The target was inositol monophosphatase.

Target sequence: MDRAISHDPLVLLARRAAAAGAEVLARRDESKFNTNEKSAAGDWVTDFDRAAEEAIRATIVTTRPNDELTGEEYPSDRPANPSGLRWSIDPLDGTTNFVRNIAYYCSSVAACEKTEDGIERWVAAAIVAPALHVEYFAGRGLGAWKQDLHTGKITQLHGPADTEARILATGFGYDPERREFQASVLQEVIGDYVNVRRLGSAALDLCLVAEGALDAYAEFGTREYDWAAGALIAEEAGTLVGRPVGYPGWQYAGLVDSSKLPMPE

Starting nanobody, numbered sequentially along the chain: EVQLVESGGGVVQPGRSLRLSCAASGFLFFIYIMHWVRQAPGKGLEWIGNIDGVGDTNYNPSLKSLVTISRDDSTNTLYLQMNSLRAEDTAIYYCARFVDRRNSREYWGKGTLVTVSS

Computed backbone of the complex, before any changes:
């Protein structure tokens, strides 16, 4: 691992924060909650979402009390004396997979700073997938990296090779009209790829592009906290990355022809 | 419904020890960070410390040697052990679950009064 990234304070904090969220998620299968919480499907998932976000927020605030926090489960948290740094938090990406006990879900944390002209620049990111025993992390100008959490082995990521046999990952929203639009776009672009994956986590799909296991990722209508960390990781792996200009919009990474990604009409 | 109920307060002589309990219900206690906070008469809230779901603790540096926070996830109970009590430890003691110190209240118990008096 590059010496610079191993000592970067923001990357180290992102990694600790993502790990704290993932530690909550890792407790999914403990029998304790099954004996005390007989509720409708999904009620207990809300507790995991909230507890993971609380753990992430506590980790960040302990070190950086003046940073702004934004996330899925809790309102924006703007301090009295803001530092100019903001964290985008997704405590659980892949909620349906988590509910169904499919191992493809994670905690995702990214930091951005505002330049003087108000443009947001992403500077640190970490994603931890506890059921896959893997961590992905990156810093602006510091590369993208994967850690095997069983062995501790860390490798640098370099994106997909330039190949004709390309695999596309994508996702679908819960709104039927959104899904219909997403399916119509897939019909138009599927001919450019040899196969498709719908794995269930935008954050992890971006990480798989960063490591070259997927050649492309494109999805319409995800939120900032879904793509913020994964986009920096893929970008620092040297892949093409597109971030949405507004909501809803397209996010993509890797071997994607973005001219084929329309807005709905 | 989230409920937090503190107990174990009362009158205690200086130099003695006391253990407070907090019974939690209405949420999956074992995965949440839990906090102890106190309020001395006429003063603001003072954070004592917290404990996360795996048992790691953080303490207010001014209280670090005097207190221990623990939890029993099988009974959904949070504990505060206080040693070598002093008159200035007289306060209402609260257990709480909150997002961060800047949003200092999400769920709080009613508190339990500890009076340190000879």
């Amino acid at each position: 691992m590059d010496r610079a990234i191993s000592h970067d304070p923001l990357v180290l904090l992102a990694r600790r924060a993502a790990a704290a969220g993932a530690e909550v998620l890792a407790r999914r299968d403990e029998s304790k909650f099954n004996t005390n919480e007989k509720s409708a499907a999904g009620d207990w998932v809300t507790d995991f979402d909230r507890a993971a976000e609380e753990a992430i927020r506590a980790t960040i605030v302990t070190t950086r009390p003046n940073d702004e926090l934004t996330g899925e489960e809790y309102p924006s948290d703007r301090p009295a004396n803001p530092s100019g740094l903001r964290w985008s938090i997704d405590p659980l990406d892949g909620t349906t997979n988590f509910v169904r006990n499919i191992a493809y879900y994670c905690s995702s944390v990214a930091a951005c700073e505002k330049t003087e002209d108000g443009i947001e620049r992403w500077v640190a990111a970490a994603i931890v997938a506890p059921a896959l025993h893997v961590e992905y992390f990156a810093g602006r100008g510091l590369g993208a990296w994967k850690q095997d959490l069983h062995t501790g082995k860390i490798t640098q990521l370099h994106g997909p090779a330039d190949t004709e046999a390309r695999i596309l990952a994508t996702g679908f929203g819960y709104d039927p009209e959104r899904r219909e639009f997403q399916a119509s776009v897939l019909q138009e672009v599927i001919g450019d790829y040899v196969n498709v994956r719908r794995l269930g986590s935008a954050a992890l799909d971006l990480c798989l592009v960063a490591e070259g296991a997927l050649d492309a990722y494109a999805e319409f209508g995800t939120r900032e906290y879904d793509w913020a960390a994964g986009a920096l990781i893929a970008e620092e792996a040297g892949t093409l990355v597109g971030r949405p200009v507004g909501y809803p919009g397209w996010q993509y990474a890797g071997l994607v022809d973005s001219s084929k990604l329309p807005m709905p009409e | 419904e989230v409920q937090l109920v503190e107990s174990g307060g009362g009158v205690v002589q200086p130099g003695r020890s006391l253990r407070l309990s907090c019974a939690a219900s209405g949420f999956l206690f074992f995965i949440y960070i839990m906090h102890w906070v106190r309020q001395a008469p006429g003063k603001g809230l003072e954070w004592i410390g917290n404990i996360d779901g795996v048992g790691d603790t953080n303490y207010n540096p001014s209280l670090k040697s005097l207190v221990t926070i623990s939890r029993d996830d099988s009974t959904n109970t949070l504990y505060l052990q206080m040693n070598s009590l002093r008159a200035e430890d007289t306060a209402i003691y609260y257990c709480a679950r909150f997002v961060d110190r800047r949003n200092s209240r999400e769920y709080w118990g009613k508190g339990t009064l500890v009076t340190v008096s000879s």

Every structure and effect described here was predicted computationally rather than measured.

The first variant, F30R+Y32F+D100G+R102Y, ranked far worse than the starting design, which remained the baseline. The binder's Phe30 had rested against target Arg27, Glu30, Lys32 and Phe33, its Tyr32 had hydrogen-bonded to target Asp47, and its Arg102 had formed a salt bridge with target Asp77. The variant could not be placed reliably, and no single mutation could be blamed.

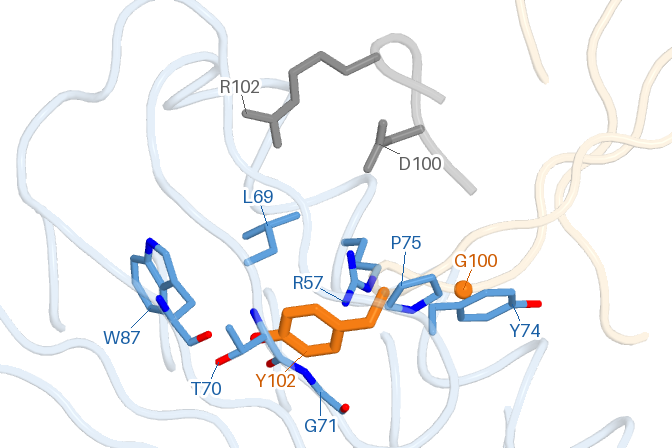
R102Y and D100G are overlaid on the baseline pose near target Arg57, Tyr74 and Pro75, with old side chains gray, new ones orange and target residues blue. Only one of the repeated predictions is pictured each time, with dashes for its possible hydrogen bonds; some don't hold up in repeat predictions, and the text doesn't count them.

G53S left the ranking essentially unchanged and was not retained. Binder position 53, in CDR2, hydrogen-bonded to target Arg27 through its backbone with either residue, which probably explained why a small side chain was tolerated.

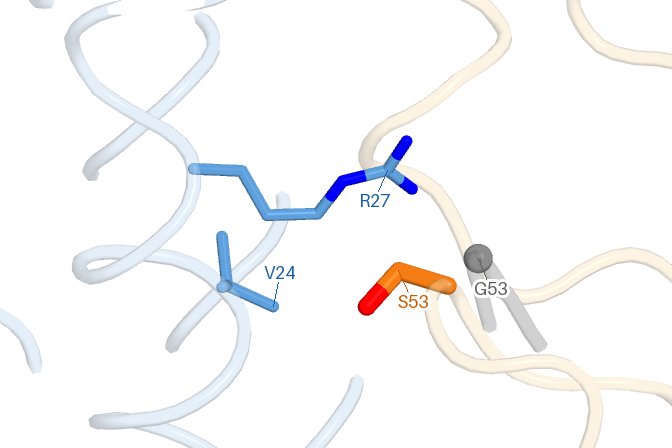
G53S is shown beside target Val24 and Arg27.

Y32M ranked worse and was set aside. In CDR1, the tyrosine had lain against target Asp47, Arg50, Ala51 and Glu54, hydrogen-bonding to Asp47. Methionine reached only Asp47 and Ala51 and made no hydrogen bonds. The binder also shifted, losing contact with target Ala55 and bonds to the backbone of target Pro65 and Asp67. The flexible chain appeared to be a poor substitute for the ring.

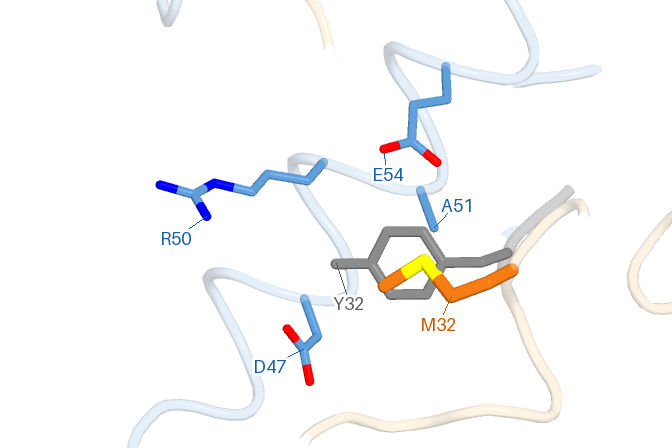
Y32M is shown with target Asp47, Arg50, Ala51 and Glu54.

The combination L28H+F30Y+I31V+F98R was predicted to be tolerated, without displacing the baseline. The binder's His28 gained a hydrogen bond to target Asp47 but lost leucine's contacts with target Phe33 and Phe48. Its Tyr30 covered less of the target, while Val31 kept isoleucine's partners. In CDR3, Arg98 met target Glu54 and Tyr74, close to the like charge of Arg57. In the shifted pose, binder Arg101 gained hydrogen bonds to the target backbone, so gains and losses may have cancelled.

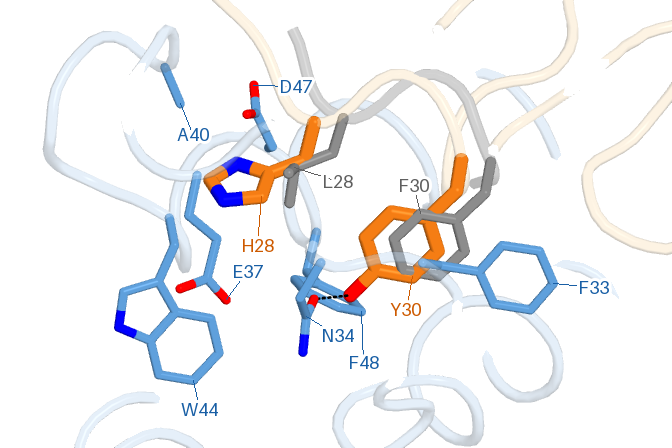
L28H and F30Y appear with target Phe33, Trp44, Asp47 and Phe48.

With F27Y+G53T+R97T+R102K, the design ranked worse, and the baseline stood. Binder positions 27 and 53 kept their contacts, but Thr97 lost the salt bridge to target Glu54. Binder Lys102 lay against target Pro75, giving up the bridge to Asp77 and the bonds to the target backbone. The pose also moved. The lost charge pairs were a plausible cause, although this variant did not isolate them.

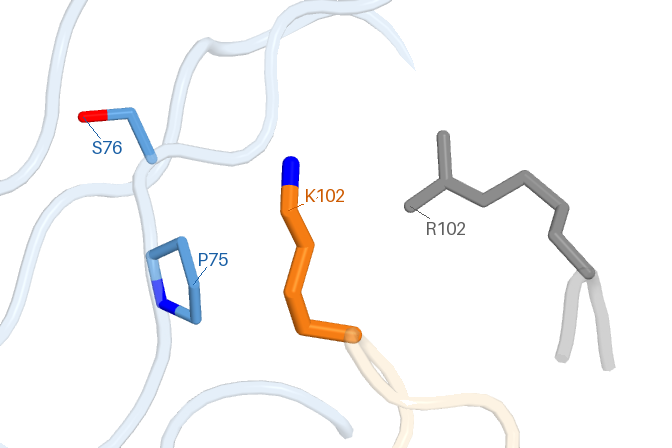
R102K is shown near target Pro75 and Ser76, with the old binder overlaid on the new pose.

Y32T+R101K+R105P+E106Q ranked better and became the baseline. The binder's Thr32 only grazed target Ala51 and Glu54, while its Ile31 exchanged contact with target Asp47 for Val24 and Arg27, and its Arg97 settled against Glu54. In CDR3, Lys101 and Gln106 made only glancing contacts, and Pro105 had no steady partner. These contacts did not clearly explain the gain, which could be credited only to the set.

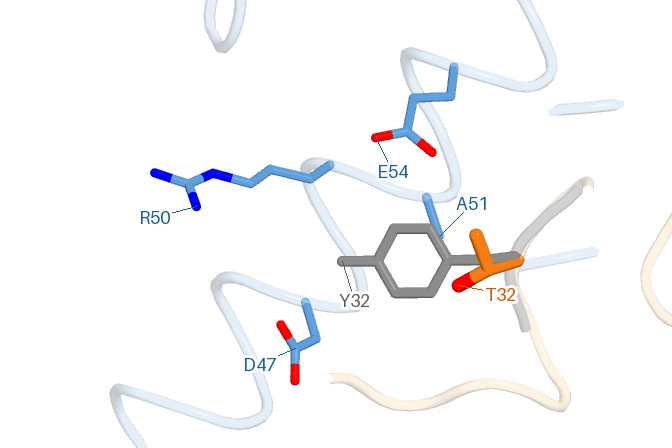
Y32T appears among target Asp47, Arg50, Ala51 and Glu54.

On its own, L28H was predicted to be severely damaging and was dropped. The CDR1 leucine had nestled against target Phe33, Trp44, Asp47 and Phe48. Histidine added hydrogen bonds to Asp47 but lost Phe48, suggesting that this aromatic patch preferred a nonpolar partner. Because the same mutation had been tolerated alongside others, its cost seemed to depend on the surrounding sequence.

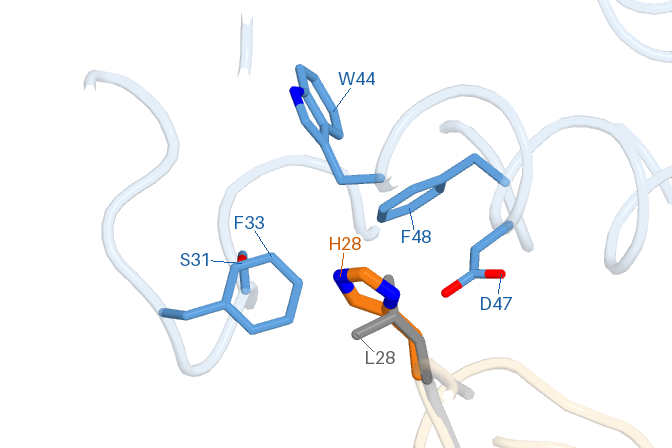
L28H is shown against target Phe33, Trp44, Asp47 and Phe48.

T32F was predicted to be advantageous and was carried forward. Where threonine had scarcely reached the target, phenylalanine spanned target Asp47, Arg50, Ala51 and Glu54, as the original tyrosine had. Binder Ile31 also regained Asp47 while losing target Arg27. A broad ring probably suited this helical face by covering the alanine and the nonpolar stems of its charged neighbours, even without a hydroxyl group.

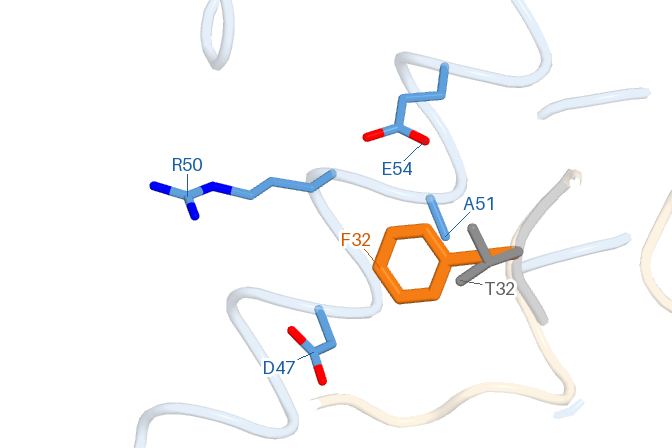
T32F is drawn with target Asp47, Arg50, Ala51 and Glu54.

The variant F30G+I31L+G53V+F98A ranked far worse and was discarded. The binder's Gly30 gave up the ring's extensive contacts, and both it and Val53 lost their backbone hydrogen bonds to target Arg27. Binder Leu31 traded target Val24 for Phe33. Binder Phe98 had been lying against target Glu54, Arg57 and Tyr74, whereas alanine only brushed Glu54. The losses around Arg27 may have mattered most, but the four effects were not separated.

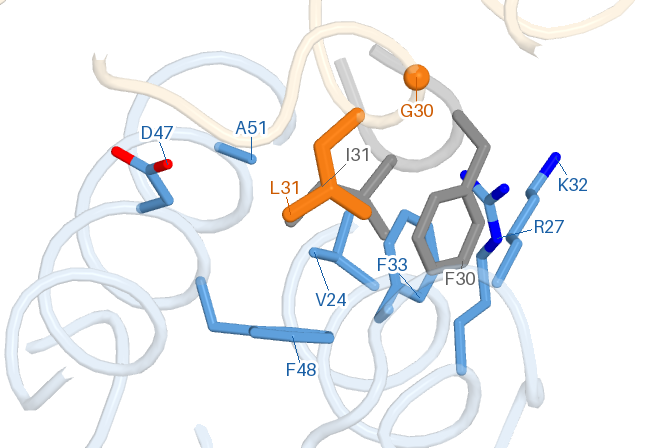
I31L and F30G appear near target Val24, Arg27, Lys32, Phe33 and Phe48.

K101R, which restored the starting residue, ranked better and gave the next baseline. The CDR3 lysine had already touched target Val61 and hydrogen-bonded to the backbone of target Pro65 and Asp67. Arginine kept those interactions, reached target Pro79, and formed both a salt bridge with target Asp77 and a hydrogen bond to its backbone. Since the charge was unchanged, the gain probably came from the guanidinium group's ability to engage several acceptors at once.

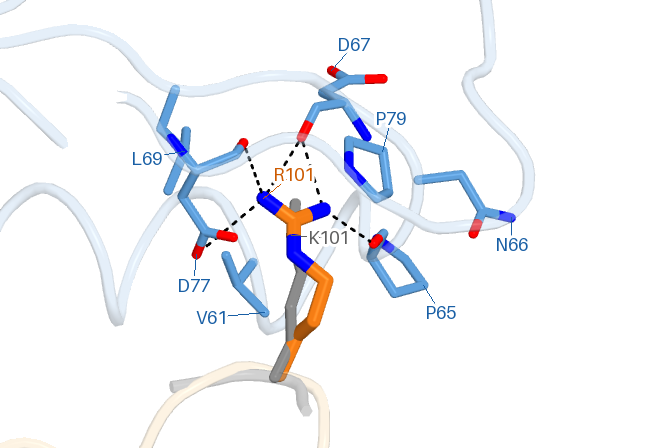
K101R is shown with target Val61, Pro65, Asp67, Asp77 and Pro79.

R97Y was predicted to be damaging, so arginine stayed. It had formed a salt bridge with target Glu54 and a hydrogen bond with target Tyr74, and tyrosine made neither. Nearby binder residues rearranged their contacts, apparently without compensating. Together with the earlier variant containing R97T, this suggested that Glu54 favored a positive partner here.

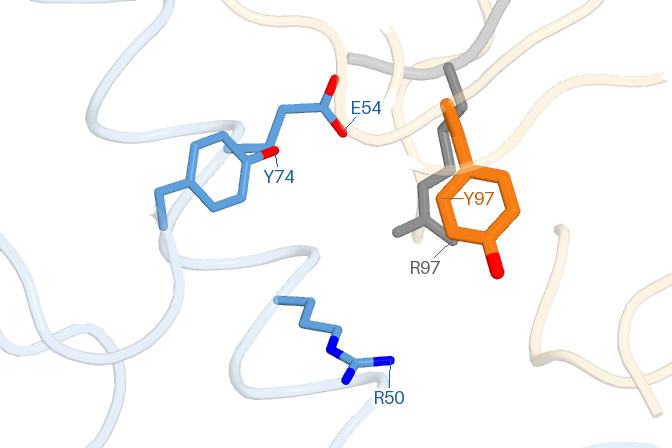
R97Y is drawn beside target Arg50, Glu54 and Tyr74.

Combining L28D+F32L+F98L+R101K gave a design that ranked far worse, leaving the baseline in place. No dependable binding geometry emerged, so only the old contacts offered clues. Aspartate at binder position 28 would have brought a negative charge to the aromatic patch beside target Asp47. The variant also removed the binder's Phe32 and Arg101, each of which had improved the ranking alone.

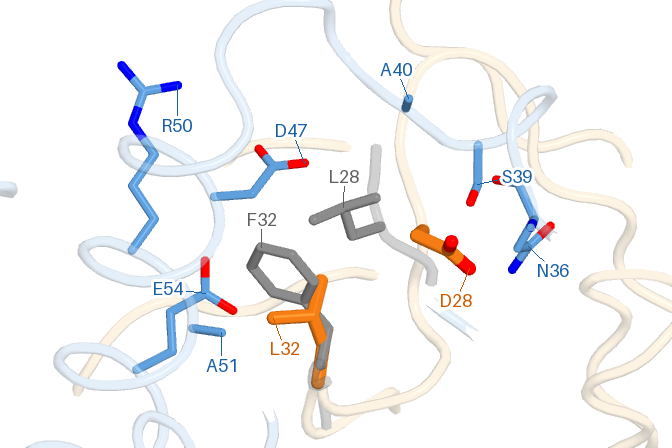
L28D and F32L are overlaid on the baseline pose near target Ala40, Asp47, Arg50 and Ala51.

F98A alone ranked about level with the baseline and was not adopted. Alanine kept contact with target Glu54 and Tyr74 and lost only Arg57. The ring therefore seemed dispensable, and its removal was unlikely to have been the sole cause of the earlier steep fall involving F98A.

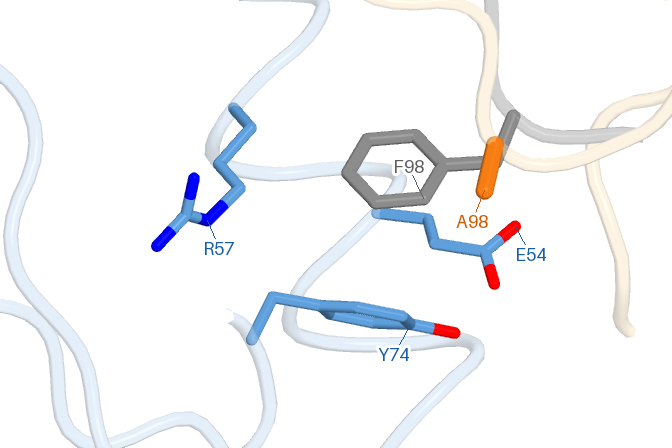
F98A appears with target Glu54, Arg57 and Tyr74.

R102L ranked worse and was not kept. In this baseline, binder Arg102 only skimmed target Arg78, Pro79 and Ala80. Leucine had no steady contact, and binder Phe98 lost touch with target Arg57. These small changes did not readily explain the result, although positive charge near the loop bearing target Asp77 may have been useful.

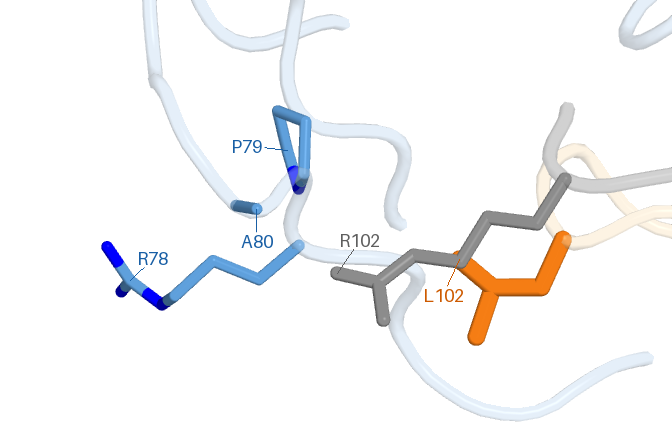
R102L is shown near target Arg78, Pro79 and Ala80.

The best design overall was the baseline established by K101R. It differed from the start by Y32F+R105P+E106Q, ranked far better, and had a confidently predicted interface.

Final sequence: EVQLVESGGGVVQPGRSLRLSCAASGFLFFIFIMHWVRQAPGKGLEWIGNIDGVGDTNYNPSLKSLVTISRDDSTNTLYLQMNSLRAEDTAIYYCARFVDRRNSPQYWGKGTLVTVSS

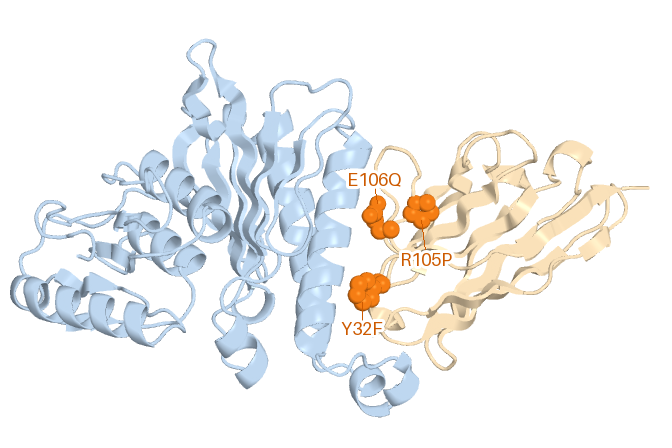
The whole final complex is shown with the target pale blue, the binder pale orange and the side chains of Y32F+R105P+E106Q as orange spheres.

The predictions favored a binder with a hydrophobic CDR1 and a positively charged CDR3. In CDR1, Leu28 met the target's Phe33, Trp44 and Phe48, Phe30 covered the region around target Arg27 and Phe33, and Ile31 lay against target Val24, Phe48 and Ala51. A ring at binder position 32 outranked methionine and threonine in single comparisons, though phenylalanine and tyrosine were never compared in isolation. The backbones of binder residues 30 and 53 held target Arg27, with glycine or serine acceptable at 53.

In CDR3, the predictions favored arginine at 97 for target Glu54 and at 101 for target Asp77 and the nearby loop backbone. Binder position 98 was permissive, and the separate contributions of Pro105 and Gln106 remained unknown. The changes to avoid were polar or acidic residues at binder position 28, loss of arginine at 97, 101 or 102, and combinations that removed the ring at 30.